Engineer: This site on the XRE family DNA-binding transcriptional regulator from Terribacillus aidingensis mixes nonpolar side chains with acidic ones, across helix and loop. How does a nanobody cover the greasy parts while satisfying the polar groups?

The target is: MPFSYAPLWKHLIDVEETKSKMREDVGISSATLAKMGRNEYVAMEVLDKVCSHYQIPINQVIVWKEDE

The starting nanobody, numbered sequentially, is: QVQLVESGGGSVQAGGSLRLSCAASGSTSSIVMAGWFRQAPGKEREGVAALNTRTGNTYYANSVKGRFTVSLDNAKNTVYLQMNSLKPEDTALYYCAALVPEPGSGRERPLEIYWGQGTQVTVSA

A model of the two together, with the target as the first chain:
């Protein structure tokens, strides 16, 4: 997968929040959270909401991985 | 760097159609996702439609499915939003957005989001 949400998961550890709490607070579906867990594309709105909620830049939520 | 310029906004009556354009310039071959957001007065910005430039997959907000179509013209580096069956609830400032991997060291590149200035769409009853 060319995307990775590892920065977001690290951020959640740093602020001591669960993925479930983030989902509720940000207002995203459990299906969307599952896609993020599999490093799948989610709508850019989801990325925007996460950045706005935590007041962090997008590069602390998602990165592009060079697979080839 | 990527720059985005929206056009095509305007006023129409309910049931009408508009086509928005988002012309991209700069390092446009690096764009991996492109799409449209909108913000009505007093409301939070919401995503409307997006397109994965590599797979062609599209994504739509439930409120616009079946009425709006996002598309890409690679030759013109332009993303379009065809808006049909417009409703007063669609009135908003519409923004184009692009997701771009920036240059970095190592195997992971930071992703950035670039925004256009916005184009106003007004739908009267």

Analyst: Structures and outcomes here are all computed, with no experimental confirmation. Initially, the binder's CDR3 runs along the target's Ile62 to Glu66, while its framework meets the target's helix at Met44, Glu45 and Asp48. Each variant is compared with the reference, the best design so far.

Engineer: What does Pro101Met+Glu102Leu+Ile113Leu do in CDR3?

Analyst: It is about level by the score and is not kept. Met101 lies against the target's Trp64 as proline does, and position 102 makes no lasting contact either way. Leu113 only grazes the target's Met44 and Ile58, whereas isoleucine rests on Ile58.

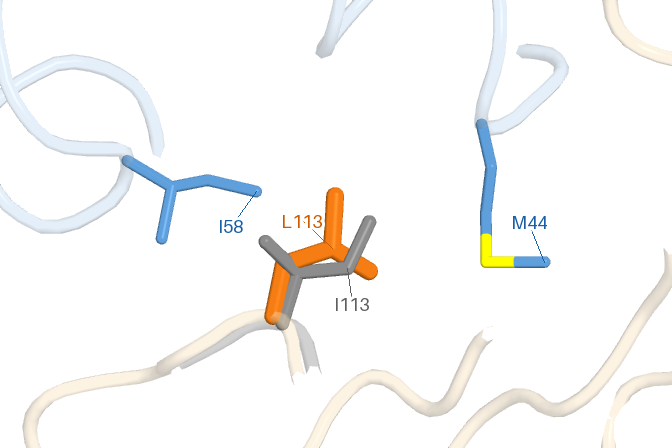
Ile113Leu near the target's Met44 and Ile58, with the old side chain gray, the new one orange and target residues blue. Only one of the repeated predictions is pictured each time, with dashes for its possible hydrogen bonds; the text follows the consensus of the predictions, so the two can differ.

Engineer: And Val32Ala+Arg107Ile?

Analyst: Predicted binding is essentially unchanged, so the reference stays. In CDR1, Ala32 still touches the target's Phe3 and Trp64. In CDR3, position 107 hydrogen-bonds to the target's Glu66 backbone to backbone, which isoleucine can also do.

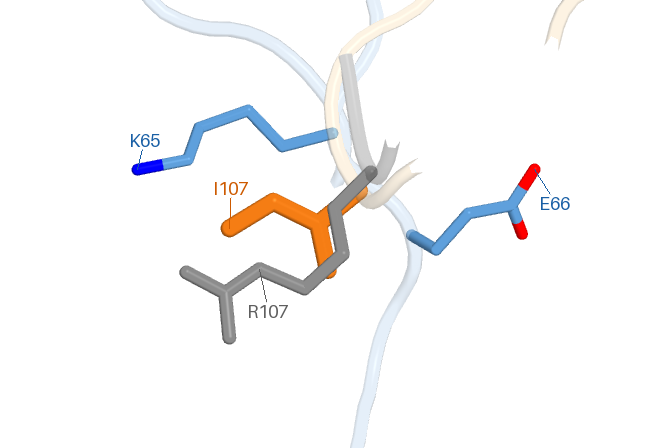
Arg107Ile beside the target's Lys65 and Glu66.

Engineer: What about Tyr59Phe in CDR2?

Analyst: The score hardly moves, and tyrosine stays. Either ring just brushes the target's Tyr41, so the hydroxyl seems to contribute little in this design.

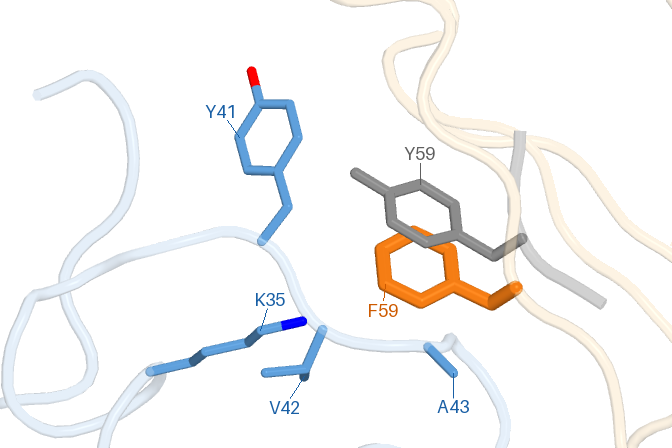
Tyr59Phe near the target's Tyr41, Val42 and Ala43.

Engineer: How does Asn52Pro+Pro101Ser fare?

Analyst: It ties with the reference and is set aside. Pro52 gives CDR2 a new contact with the target's Tyr41, and binder Tyr59 gains a hydrogen bond to the target's Glu45. Ser101, however, nearly loses the target's Trp64, so gains and losses may cancel.

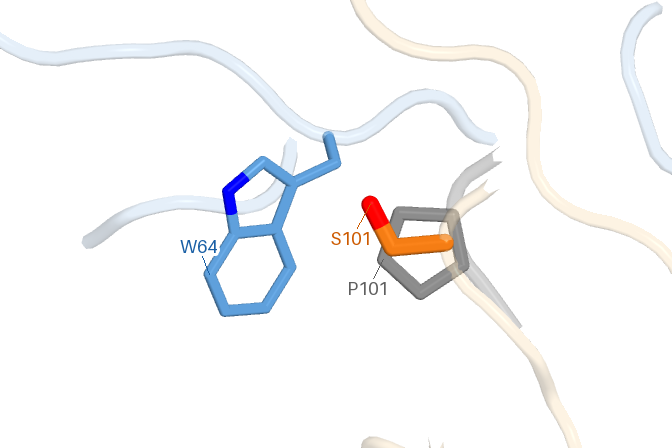
Pro101Ser beside the target's Trp64.

Engineer: What comes of Ala50Asn+Ile113Phe?

Analyst: This variant is predicted to bind far more tightly and becomes the reference. In CDR2, alanine scarcely reaches the target's Met44, whereas Asn50 lies against it and hydrogen-bonds to its backbone. Phe113 extends its contact from the target's Ile58 to Met44, Leu47 and Asp48 as well. An amide suits an available backbone group and a broad ring suits a largely nonpolar patch, but their contributions cannot be separated.

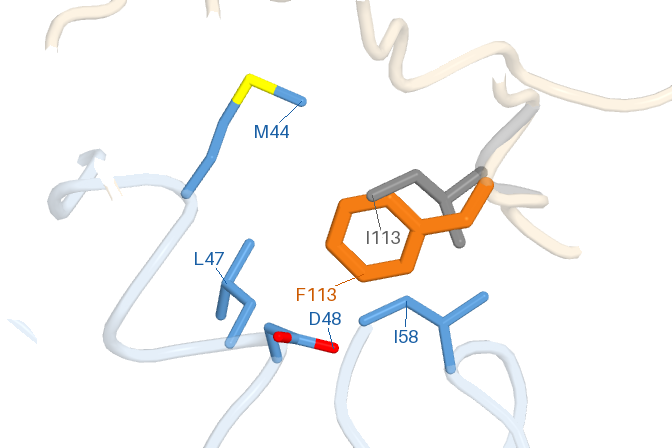
Ile113Phe among the target's Met44, Leu47, Asp48 and Ile58.

Engineer: And Leu111Pro in CDR3?

Analyst: It is superior by the score and is carried forward. Proline keeps the target's Ile62 and Trp64, trading Val63 for Ile58 and Asn59. Binder Leu99 gains the target's Ile62 and binder Tyr59 bonds to its Glu45, although binder Glu112 loses a hydrogen bond to its Asn59. Proline restricts the backbone, which may hold the loop in a well-fitting shape.

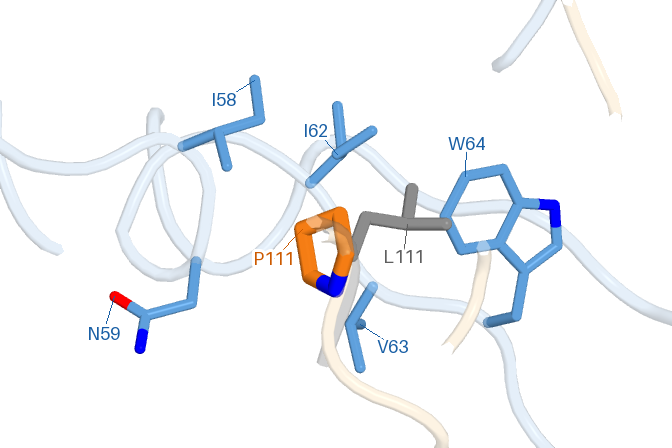
Leu111Pro with the target's Ile58, Asn59, Ile62, Val63 and Trp64.

Engineer: What happens with Tyr59Leu+Val100Met?

Analyst: Predicted binding is much weaker, so both are dropped. Leu59 still touches the target's Ala43 but has no hydroxyl for Glu45. CDR3 position 100 stays at the fringe of the target's Trp64, while binder Arg107 loses its backbone bond to the target's Glu66. The disturbance thus reaches beyond either substitution.

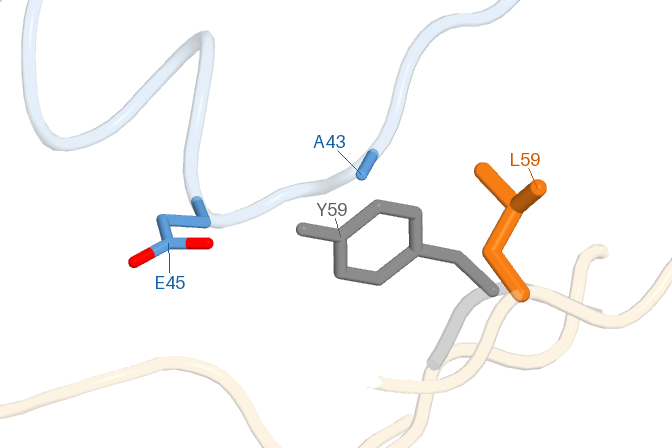
Tyr59Leu beside the target's Ala43 and Glu45.

Engineer: How about Leu99Phe+Glu108Leu, both in CDR3?

Analyst: The pair is far inferior by the score and is discarded. Phe99 adds the target's Leu47 and Ile58 to Ile62 and Trp64, and Leu108 retains the target's Val63 and Lys65. Contacts alone do not explain this. The ring may crowd the interface, or removing an acid beside that lysine may be costly.

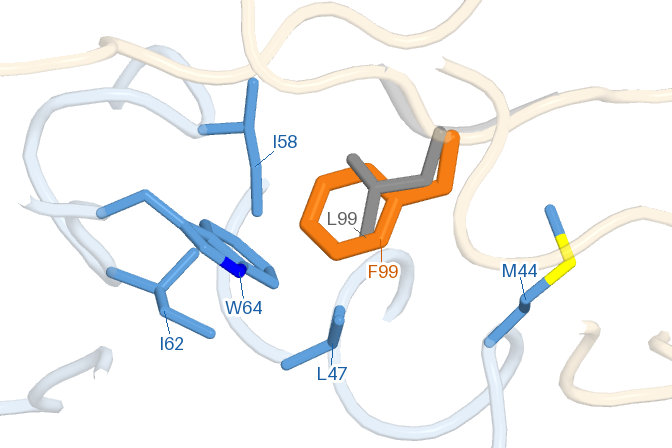
Leu99Phe among the target's Met44, Leu47, Ile58, Ile62 and Trp64.

Engineer: What does Gly35Tyr+Thr55Ile+Tyr59Arg give?

Analyst: Much weaker predicted binding, with no reliable pose, so the reference stands. There, binder Gly35 grazes the target's Met44, Thr55 touches its Tyr41, and Tyr59 meets its Ala43 and Glu45. A ring replacing glycine in CDR1 may not fit, but the cause is unresolved.

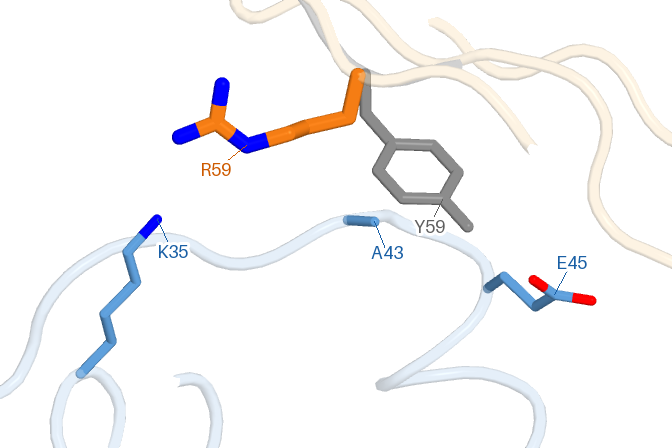
Tyr59Arg laid onto the reference pose, near the target's Lys35, Ala43 and Glu45.

Engineer: And Ala34Ile+Pro111Lys?

Analyst: It is markedly inferior by the score and is not adopted. CDR1 position 34 hardly touches the target's Met44 either way. Lys111 holds the target's Ile62 and Trp64 but gives up Ile58 and Asn59. A flexible, charged chain plausibly suits this mostly nonpolar spot poorly, though Ile34 may share responsibility.

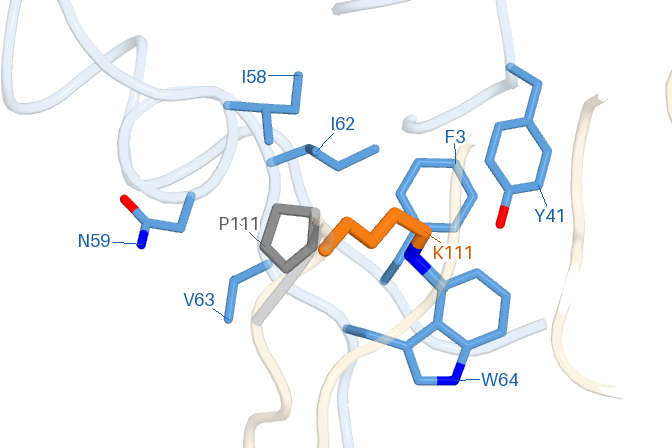
Pro111Lys near the target's Ile58, Asn59, Ile62 and Trp64.

Engineer: Where does Asn52Arg+Ala98Leu land?

Analyst: Far below the reference by the score, so neither is kept. Arg52 touches the target's Tyr41 as asparagine now does, and CDR3 position 98 remains marginal to its Met44. Binder Asn50 and Tyr59 lose their hydrogen bonds to the target, suggesting that added bulk displaces CDR2.

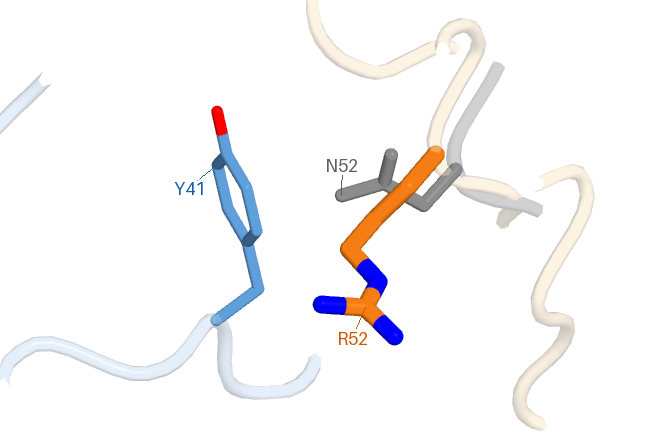
Asn52Arg beside the target's Tyr41.

Engineer: What about Asn52Ile+Leu99Ile?

Analyst: Predicted binding is about the same, and the reference remains. Ile52 keeps the target's Tyr41, while Ile99 shifts from its Ile62 and Trp64 to Met44. Binder Tyr59 loses its bond to the target's Glu45 here too, so that bond appears dispensable.

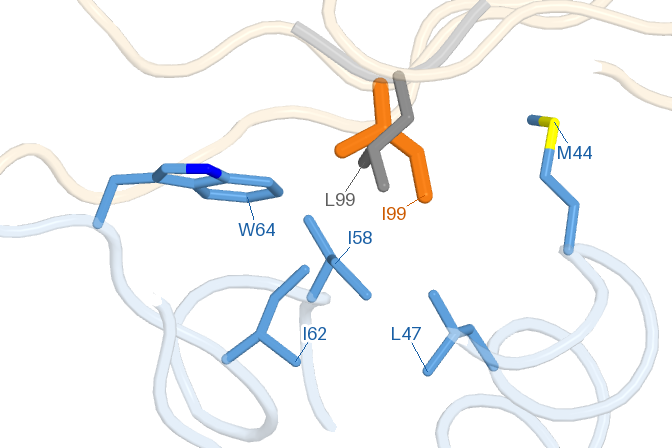
Leu99Ile among the target's Met44, Leu47, Ile58, Ile62 and Trp64.

Engineer: How does Met33Thr+Leu99Val+Glu112Lys compare?

Analyst: It is predicted to bind more tightly and becomes the reference. In CDR1, Thr33 keeps the target's Met44 but releases Tyr41. Binder Tyr59 now bonds to that tyrosine's backbone instead of the target's Glu45, and touches its Val42. Val99 meets the target's Ile58 and Trp64, while Lys112, like glutamate, only skims Ile58. Smaller side chains may allow closer seating, and lysine may complement the acidic target, but no substitution is isolated.

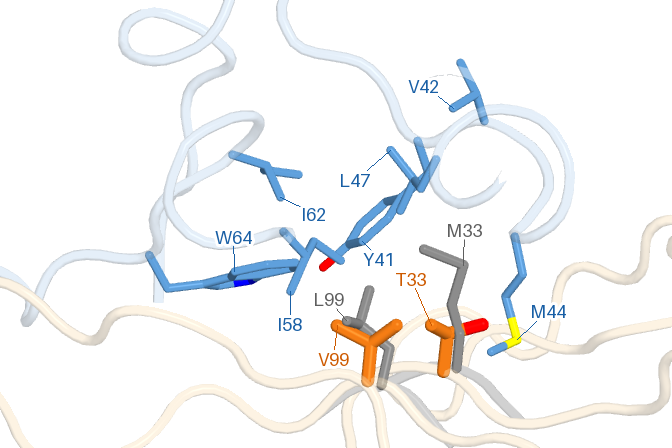
Leu99Val and Met33Thr with the target's Tyr41, Met44, Ile58, Ile62 and Trp64.

Engineer: And Ala98Leu+Arg107Tyr?

Analyst: By the score it is much inferior, so it is dropped. Tyr107 keeps the backbone pairing with the target's Glu66 but loses arginine's additional hydrogen bond there and its contact with Glu68. Arginine plausibly suits this acidic tail better. Yet Leu98, still hardly touching the target's Met44, appears in another large decline and could be responsible.

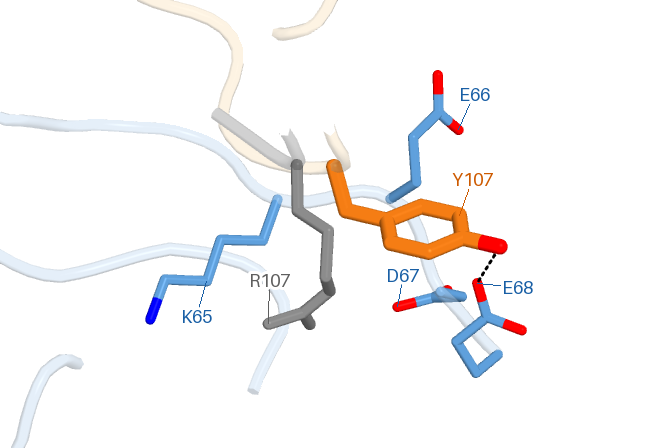
Arg107Tyr along the target's Lys65, Glu66, Asp67 and Glu68.

Engineer: What does Val32Ile do alone?

Analyst: It is predicted to bind far more weakly, and valine stays. Both touch the target's Trp64, but binder Glu108 loses the target's Lys65 and binder Trp115 loses its Asp48. Since alanine is tolerated in an earlier variant, space here may be too tight for one more carbon.

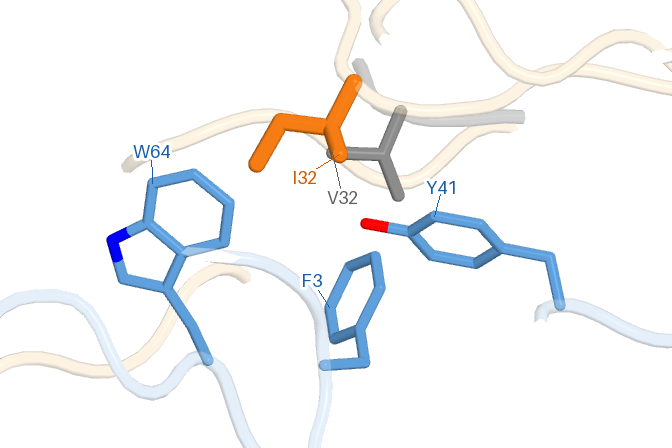
Val32Ile near the target's Phe3, Tyr41 and Trp64.

Engineer: What about Asn52Arg+Tyr59Trp+Arg107Tyr?

Analyst: The variant is far inferior by the score, lacks a trustworthy pose, and is not kept. It alters the binder's contacts with the target's Tyr41 to Ala43 and its acidic tail at once. Larger CDR2 side chains might interfere, but that is conjecture.

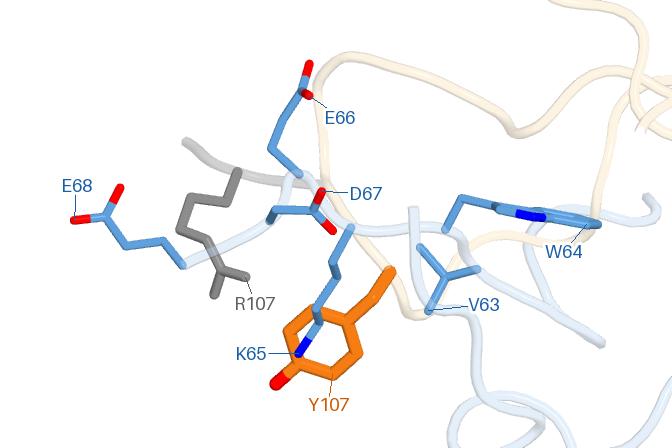
Arg107Tyr laid onto the reference pose, along the target's Val63 to Glu68.

Engineer: And Asn52Asp+Pro111Gln+Phe113Ile?

Analyst: Predicted binding is much weaker, and the pose is uncertain, so the reference holds. The variant removes the two rings covering the target's Ile58 and its neighbors, and adds an acid facing an acidic protein. Any of these could matter.

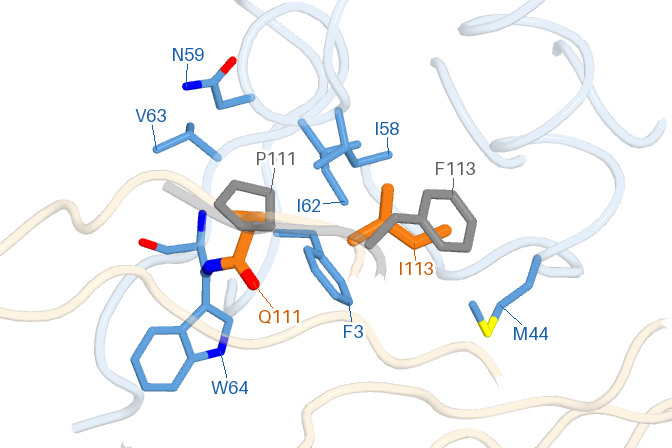
Pro111Gln and Phe113Ile near the target's Met44, Ile58, Asn59, Ile62 and Trp64.

Engineer: Which design is best overall?

Analyst: The one carrying Met33Thr+Ala50Asn+Leu99Val+Leu111Pro+Glu112Lys+Phe at 113, from Ile113Phe. It is predicted to bind far more tightly than the start, with a confidently modelled interface.

Its sequence is: QVQLVESGGGSVQAGGSLRLSCAASGSTSSIVTAGWFRQAPGKEREGVANLNTRTGNTYYANSVKGRFTVSLDNAKNTVYLQMNSLKPEDTALYYCAAVVPEPGSGRERPPKFYWGQGTQVTVSA

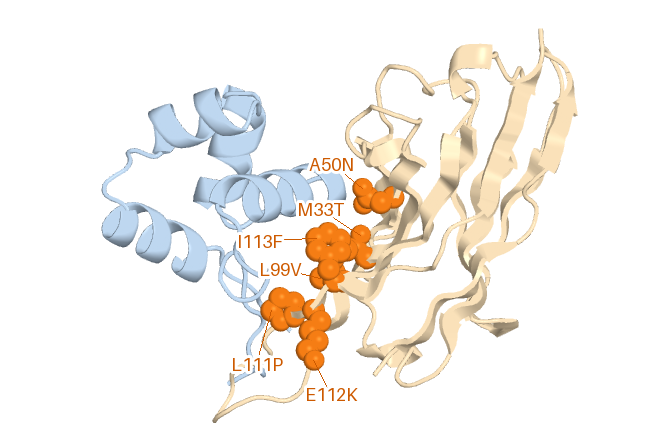
The whole final complex, with the target pale blue, the binder pale orange and side chains that differ from the start as orange spheres.

Engineer: So what does this target want from a binder?

Analyst: The predictions favor nonpolar cover for the target's Met44, Leu47, Ile58, Ile62 and Trp64, supplied by an aromatic ring at binder position 113, proline at 111 and compact side chains at 32, 33 and 99. They favor hydrogen bonds to the target's backbone, from binder Asn50 to Met44 and binder Tyr59 to Tyr41. Binder Arg107 and Arg109 pair with the backbone of the target's tail, and salt bridges join binder Arg109 to the target's Glu66 and binder Arg45 to its Asp48.

They disfavor enlarging binder Val32. Less certainly, because those substitutions come in combinations, they disfavor bulk at binder positions 34, 35 and 98, phenylalanine at 99, arginine at 52, long polar chains at 111, and giving up the tyrosine at 59 once it engages the target.